Designing a Minibinder for NodS

A protein surface that combines an exposed β-strand with neighboring helices poses two chemical problems: a partner must satisfy the strand's backbone hydrogen bonds, and it must fit side chains against the helices. Here the surface belongs to Streptomyces nodulation protein S (NodS), and the partner is a 64-residue minibinder. All structures, and the direction of every change in binding, are computed predictions without experimental confirmation.

Target sequence: MYRDVPDPWHLAERWYERRKYDLTMASLPRDRYRRAFEPACSVGELTVRLAERCDRVVACDRVESAVATARRRTSILPHVDVCHLTVPGQWPLGSFDLVVLSELLYYFDAPTLQRLLGHAVGALEPGGTLVTVHWNHPVPDHRGTGSTLARSSVPCRG

Starting binder: RRVIMLFLDPDGDDVEMYDVSSAADVKDIKVKEEDGKLIIIITDSKDKKYIFVFNPDGTVEFLN

The predicted pose of the binder on its target:
Amino acid sequence: MYRDVPDPWHLAERWYERRKYDLTMASLPRDRYRRAFEPACSVGELTVRLAERCDRVVACDRVESAVATARRRTSILPHVDVCHLTVPGQWPLGSFDLVVLSELLYYFDAPTLQRLLGHAVGALEPGGTLVTVHWNHPVPDHRGTGSTLARSSVPCRG
Amino acid sequence: RRVIMLFLDPDGDDVEMYDVSSAADVKDIKVKEEDGKLIIIITDSKDKKYIFVFNPDGTVEFLN
């Protein structure tokens, strides 16, 4: 049985994402955190990296299949919890000394983004850090057309 | 409270990091929309403002 070799476009995309995650981790001002929150964790690639430097990680995504994949990826990491939650309408309980918003902000309209950032700062304990990571390149899609902004009606219990 | 904004150029040459609260805590974050742009205004505890503009095409500008 032979594995497929990735095409060049896939290799370039993997390099960008790996570099993004490495730079995100390098930007963190402490070597270790008590409890991190990563909403919109997708398939858990950053989540696994956060787990190396955090006593606890809470990750979430609105997409059930992404959550399932992230749970499998983190299955051997007992200090990682991956939840099916849609921010900002649903928010985990407790406080964090790290919140990471990676490539997320441009999916929200202004009132919703205001609520997201308010929750993120409000969930930080004193001395806590909010990190945001942004693609700085023209994209064909528009933030205002995304349907994810309307998915806040179901409360979540963590 | 500390806010770090990391901006990545997909061509790989430019990485910009803004440590908004390195000298002072974040007091407030406001978001408004003007002309299809999202504008994030961060105010630190010394009342200095940091303004980030997210353009409709996905590009980001720092004005301060």

The binder's first strand pairs with the target's backbone from Gly128 to Asn136, while binder Ile29, Val31, Leu38 and Ile40 meet the target helix spanning Ala110 to Val121. Every substitution is in the binder, and each mutant is compared with the parent, the best design so far.

1. The first mutant combines Phe7→Met, Ile29→Leu, Val31→Asp and Asp57→Glu. In the parent, Phe7 contacts target His134, Ile29 and Val31 rest on the helix, and Asp57 grazes a target loop. Predicted affinity falls sharply. No reliable complex emerges; a carboxylate beside target Ala110 and Leu113 is a plausible cause, since burying charge is costly.

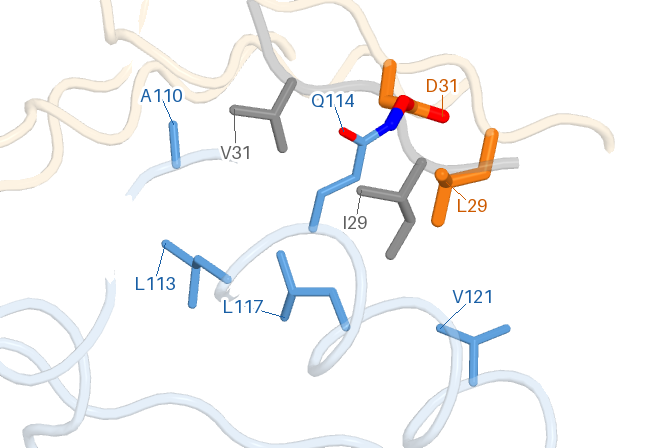
Val31→Asp and Ile29→Leu near target Ala110, Leu113, Gln114, Leu117 and Val121, with old side chains gray, new ones orange and target residues blue. The close-ups each come from a single predicted structure, whose polar contacts are dashed; a bond that most other predictions lack is treated as absent in the text.

2. Asp11→Glu lengthens a loop residue that has no stable target contact. The mutant ranks level with the parent. Glu11 keeps the charge and likewise finds no lasting partner.

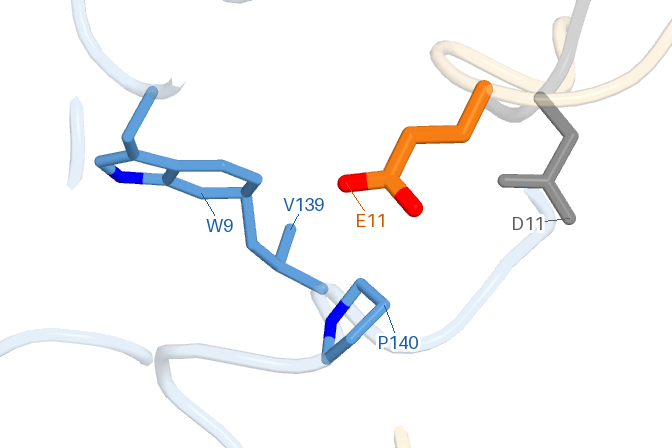
Asp11→Glu near target Trp9, Val139 and Pro140.

3. Leu6→Pro, Leu8→Ile and Val31→Leu alter two strand residues touching target Leu23 and Val133, and one touching the helix. The mutant scores far below the parent. Pro6 loses the backbone bond to target Thr132, Ile8 leaves Val133, and Leu31 trades Ala110 for Leu117. Proline lacks an amide hydrogen, so disrupted strand pairing probably contributes.

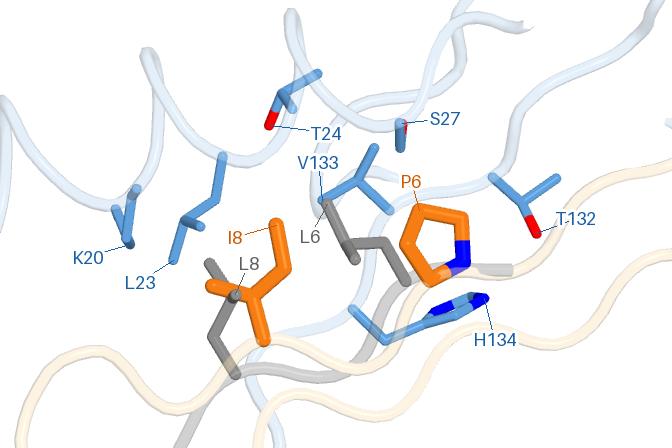
Leu8→Ile and Leu6→Pro with target Lys20, Leu23, Thr132, Val133 and His134.

4. Ile4→Tyr and Leu6→Gln come with Lys32→Gly and Asn55→Ser. Ile4 lies against target Pro29 and Thr129, and Leu6 against Leu23 and Val133; the other two make little or no contact. Predicted affinity decreases. Tyr4 adds target Val131 and Gln6 hydrogen-bonds to Ser27, but these gains may not repay placing an amide in nonpolar surroundings and glycine in a strand.

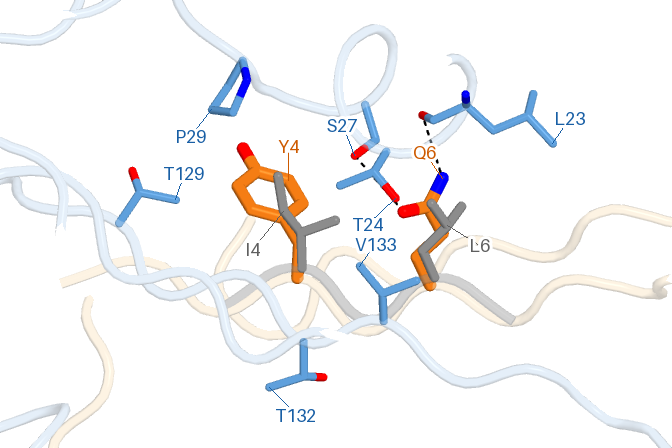
Leu6→Gln and Ile4→Tyr with target Leu23, Ser27, Pro29, Thr129 and Val133.

5. Phe7→Tyr, Pro10→Leu and Val31→Trp replace residues touching, respectively, target His134, the Trp135–His137 segment and the helix. This mutant ranks far worse. Although Tyr7 hydrogen-bonds to target Asn136, Leu10 makes only glancing contact and Trp31 retains just Gln114. Binder Ile29 and Val60 also lose hydrogen bonds, suggesting that the bulky indole shifts the binder.

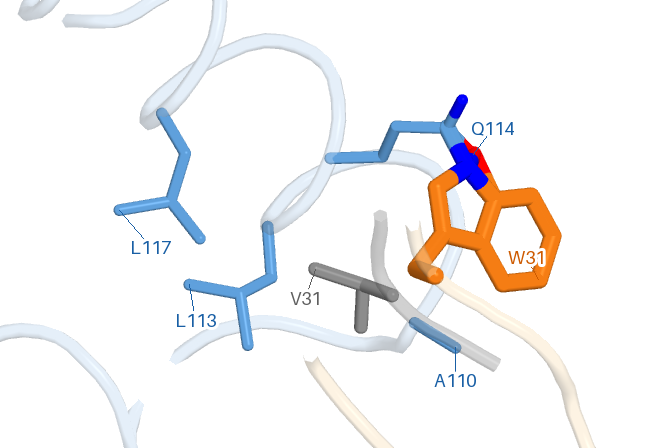
Val31→Trp with target Ala110, Leu113, Gln114 and Leu117.

6. Next come Ile4→Val, Gly12→Ile and Ile40→Thr. Ile4 covers target Pro29 and Thr129, the Gly12 backbone bonds to Arg19, and Ile40 meets Leu113 and Leu117. Predicted affinity falls. All three interactions fade, as does position 4's backbone bond to target Thr132; Val4 and Thr40 may be too short to fill their spaces.

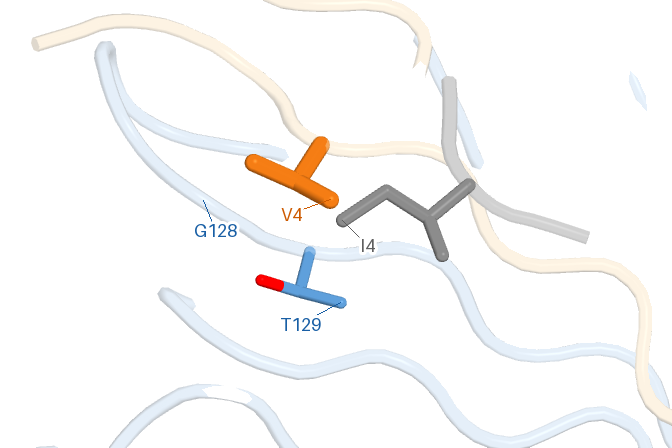
Ile4→Val near target Gly128 and Thr129, with the old binder superimposed on the new pose.

7. Met17→Tyr, Val31→Met and Leu38→Val change a contact with target Ser27 and two residues covering Ala110. The mutant scores below the parent. Tyr17 keeps Ser27, but Met31 loses its backbone bond to target Gln114, and neither it nor Val38 sits firmly on Ala110. Hydrophobicity without the matching shape seems insufficient here.

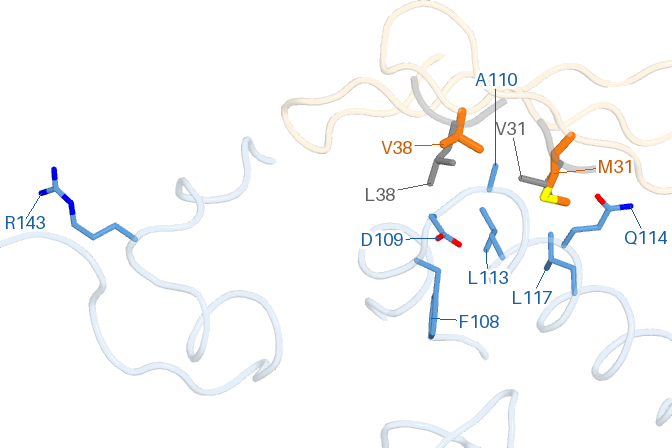
Val31→Met and Leu38→Val with target Ala110, Leu113, Gln114 and Leu117.

8. This mutant carries Val3→Ile, Leu6→Ala, Ile40→Asp and Pro56→Ile. Val3 touches target Leu130, Leu6 touches Leu23 and Val133, Ile40 touches Leu113 and Leu117, and Pro56 has no stable partner. It ranks worse. Ile3 keeps Leu130 and Ala6 keeps Val133, but Asp40 scarcely reaches the helix; a charge facing two leucines is a likely liability.

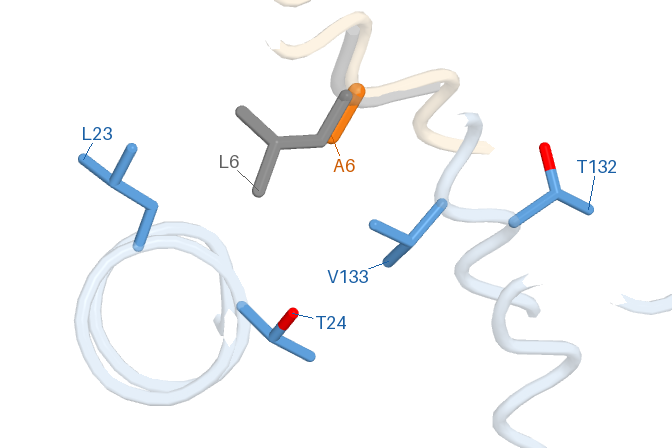
Leu6→Ala with target Leu23, Thr24, Thr132 and Val133.

9. Leu6→Phe, Ile29→Trp and Phe54→Leu change residues resting on target Leu23 and Val133, on Leu117 and Val121, and on His134, respectively. Predicted affinity decreases. Both new rings keep the old contacts, but Leu54 moves to target Leu105 and Tyr106, and binder Ile40 loses Leu117. Trp29 may crowd its neighbor.

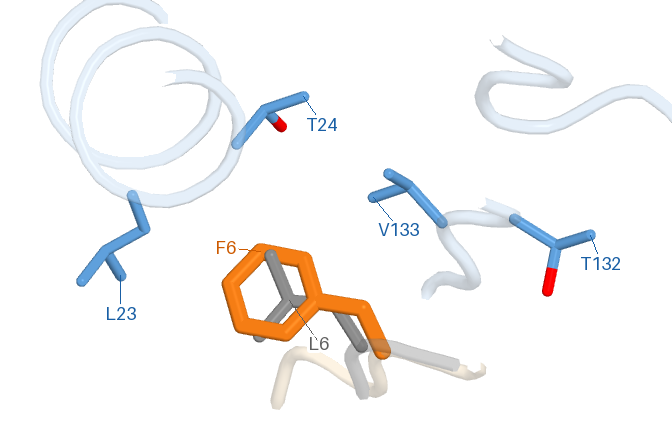
Leu6→Phe with target Leu23, Thr24, Thr132 and Val133.

10. Leu8→Val shortens a side chain touching target Lys20, Leu23 and Val133. Predicted affinity is essentially unchanged. Val8 keeps only Leu23 of these, yet preserves the backbone bonds to target His134 and Asn136, which appear to matter more than side-chain reach.

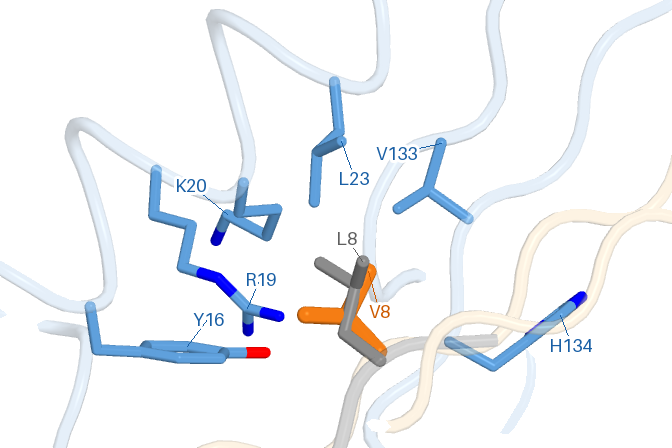
Leu8→Val with target Lys20, Leu23, Val133 and His134.

11. Pro10→Val and Ile29→Tyr accompany Pro56→Leu, which lies off the interface. Pro10 contacts target Trp135 and His137; Ile29 contacts Leu117 and Val121 and bonds to Gln114. The mutant scores below the parent. Val10 loses Trp135, while Tyr29 gives up Val121 and trades the Gln114 bond for one to target Gly118. Either rearrangement could be responsible.

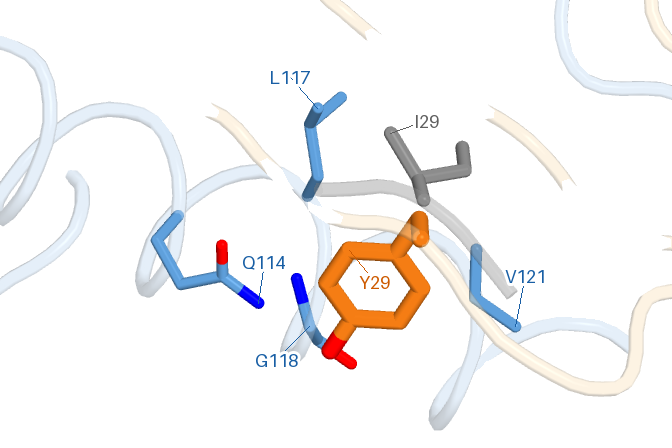
Ile29→Tyr with target Gln114, Leu117, Gly118 and Val121.

12. Leu6→Ile alters the contact with target Leu23 and Val133, while Ser22→Ala and Phe62→Tyr lie off the interface. Predicted affinity rises, and this mutant becomes the parent. Ile6 loses Leu23 but keeps Val133 and its strand pairing, and binder Gly58 gains a backbone bond to target His137. β-Branched isoleucine may steady the strand, although the three effects cannot be separated.

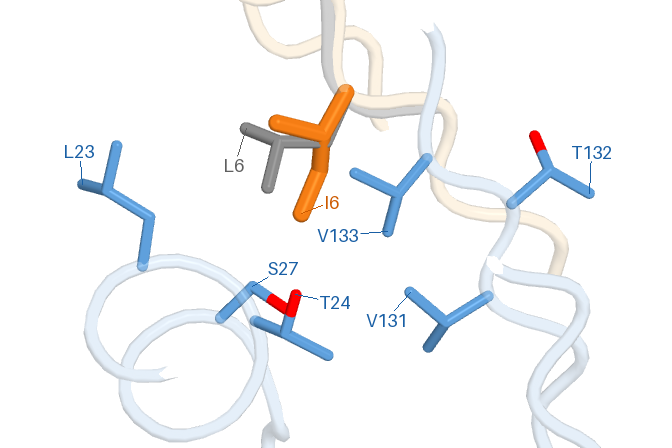
Leu6→Ile with target Leu23, Val131, Thr132 and Val133.

13. Ser21→Gly removes a loop side chain with no stable target contact. The mutant ranks better and is carried forward. Gly21 makes no contact either, and binder Thr59 loses target His137, so contacts do not explain the gain. Glycine may relieve strain in the loop.

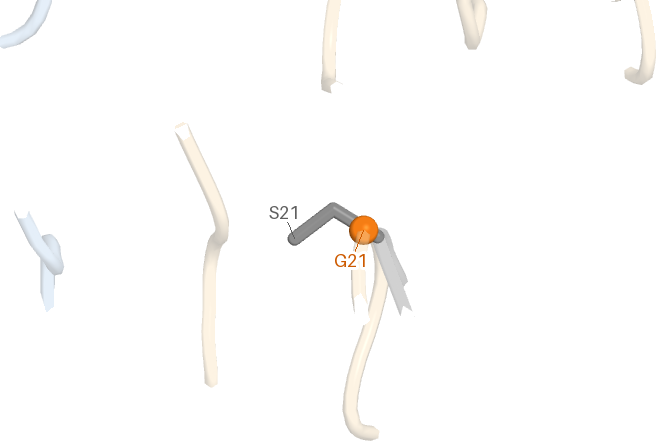
Ser21→Gly, with no target residue close enough to show.

14. Arg1→Pro, Asp11→Glu, Asp13→Gly and Asp28→Ser are made together. Arg1 hydrogen-bonds to target Val121 and Leu124, Asp11 now bonds to His137, the Asp13 backbone bonds to Arg19, and Asp28 has no stable partner. Predicted affinity increases, giving a new parent. Pro1 and Glu11 lose their predecessors' hydrogen bonds, Gly13 keeps its own, and binder Thr59 regains target His137. These changes hardly explain the gain, which may reflect a more favorable binder conformation.

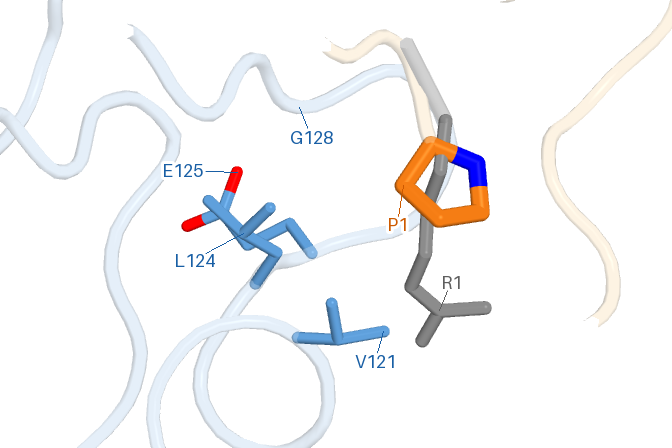
Arg1→Pro near target Val121, Leu124, Glu125 and Gly128.

15. Ile4→Gln, Asp14→Met, Val31→Arg and Val60→Gln follow. Ile4 touches target Ser27, Pro29 and Thr129, Asp14 grazes Arg19, Val31 rests on the helix, and the Val60 backbone bonds to Asn136. The mutant scores far below the parent. No dependable pose is found, plausibly because polar groups replace two hydrophobic anchors, Ile4 and Val31.

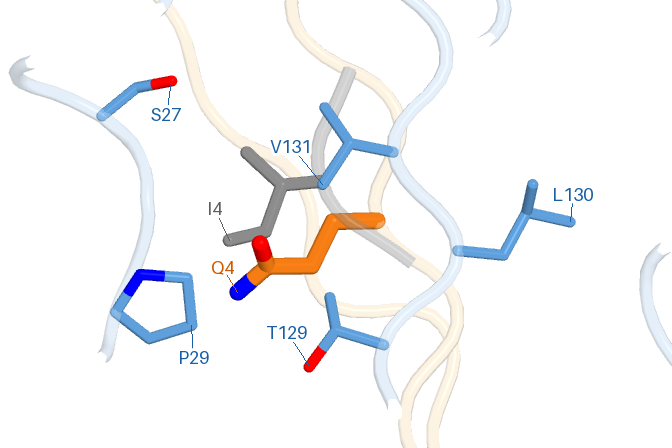
Ile4→Gln with target Ser27, Pro29, Thr129, Leu130 and Val131.

16. Arg2→Lys, Phe7→Trp, Glu33→Met and Val60→Tyr affect residues meeting target Pro29, His134 and Asn136, Ala110 (faintly), and Asn136, respectively. Predicted affinity falls steeply. Lys2 shifts to target Thr129, Trp7 and Tyr60 both lose Asn136, and binder Glu11 and Thr59 lose their hold on His137. The larger rings may pry this end of the interface open.

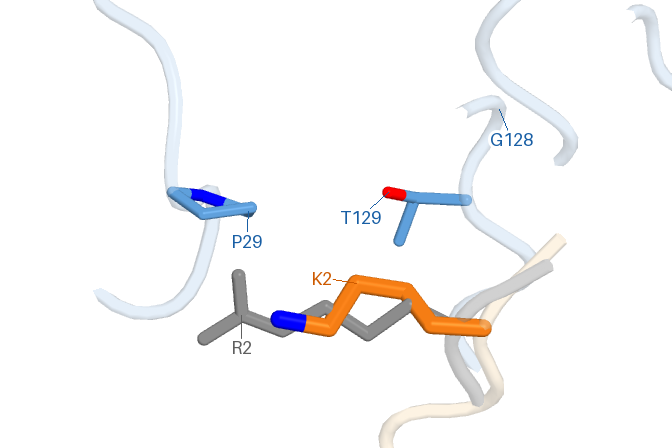
Arg2→Lys with target Pro29, Gly128 and Thr129.

17. Met17→Ile replaces a residue touching target Ser27. The mutant scores about the same as the parent. Ile17 has no stable contact, suggesting that this peripheral interaction contributes little.

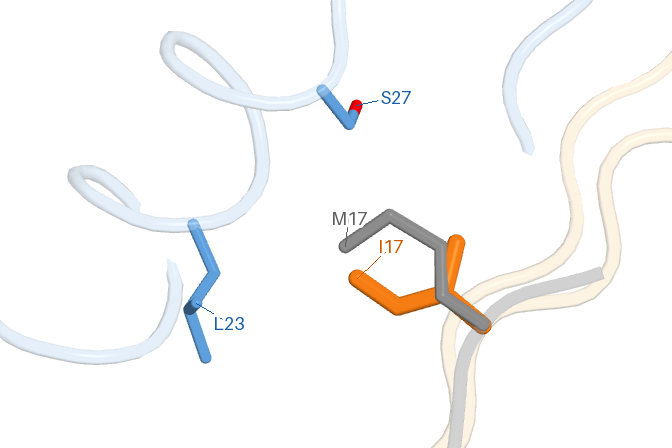
Met17→Ile near target Leu23 and Ser27.

18. Ser45→Thr adds a methyl group to a loop off the interface. Predicted affinity holds steady. Thr45 also stays clear of the target, and the parent is retained.

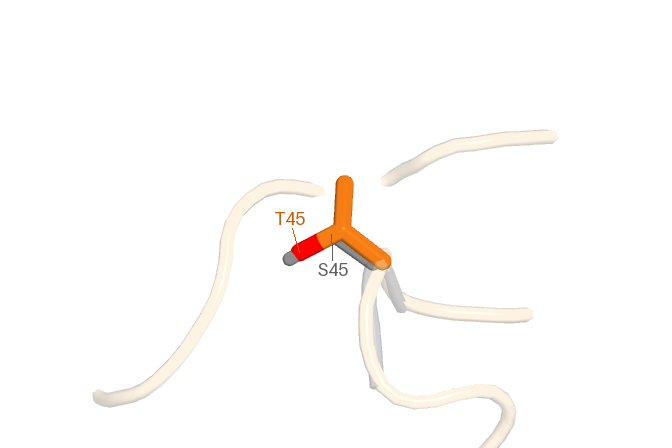
Ser45→Thr, with no target residue close enough to show.

The best design is mutant 14, which accumulates Arg1→Pro, Leu6→Ile, Asp11→Glu, Asp13→Gly, Ser21→Gly, Ser22→Ala, Asp28→Ser and Phe62→Tyr. It ranks far better than the starting binder, and its interface is predicted with confidence.

Final binder: PRVIMIFLDPEGGDVEMYDVGAAADVKSIKVKEEDGKLIIIITDSKDKKYIFVFNPDGTVEYLN

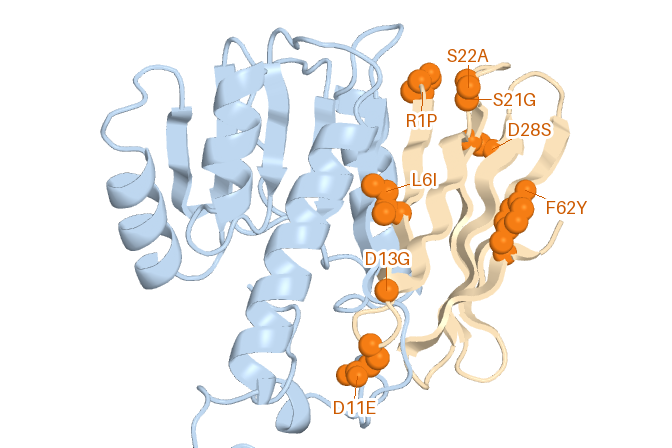
The final complex, with the target pale blue, the binder pale orange and side chains that differ from the start as orange spheres.

The predictions favor an unbroken binder strand, with positions 2, 4, 6 and 8 pairing along target Gly128 to Asn136. Isoleucine suits positions 4 and 6, and either leucine or valine suits 8. Against the target helix they favor the aliphatic set Ile29, Val31, Leu38 and Ile40. Around target His134 to Val139, they favor retaining binder Phe7, Pro10 and Phe54, along with the backbone bonds from binder residues 57, 58 and 60. Glycine is preferred at binder position 21, away from the target.

The features to avoid are proline within the pairing strand, charged or polar groups on the hydrophobic anchors, and large rings at positions 29, 31 and 60. These cautions are inferences, because each comes from mutants carrying several substitutions.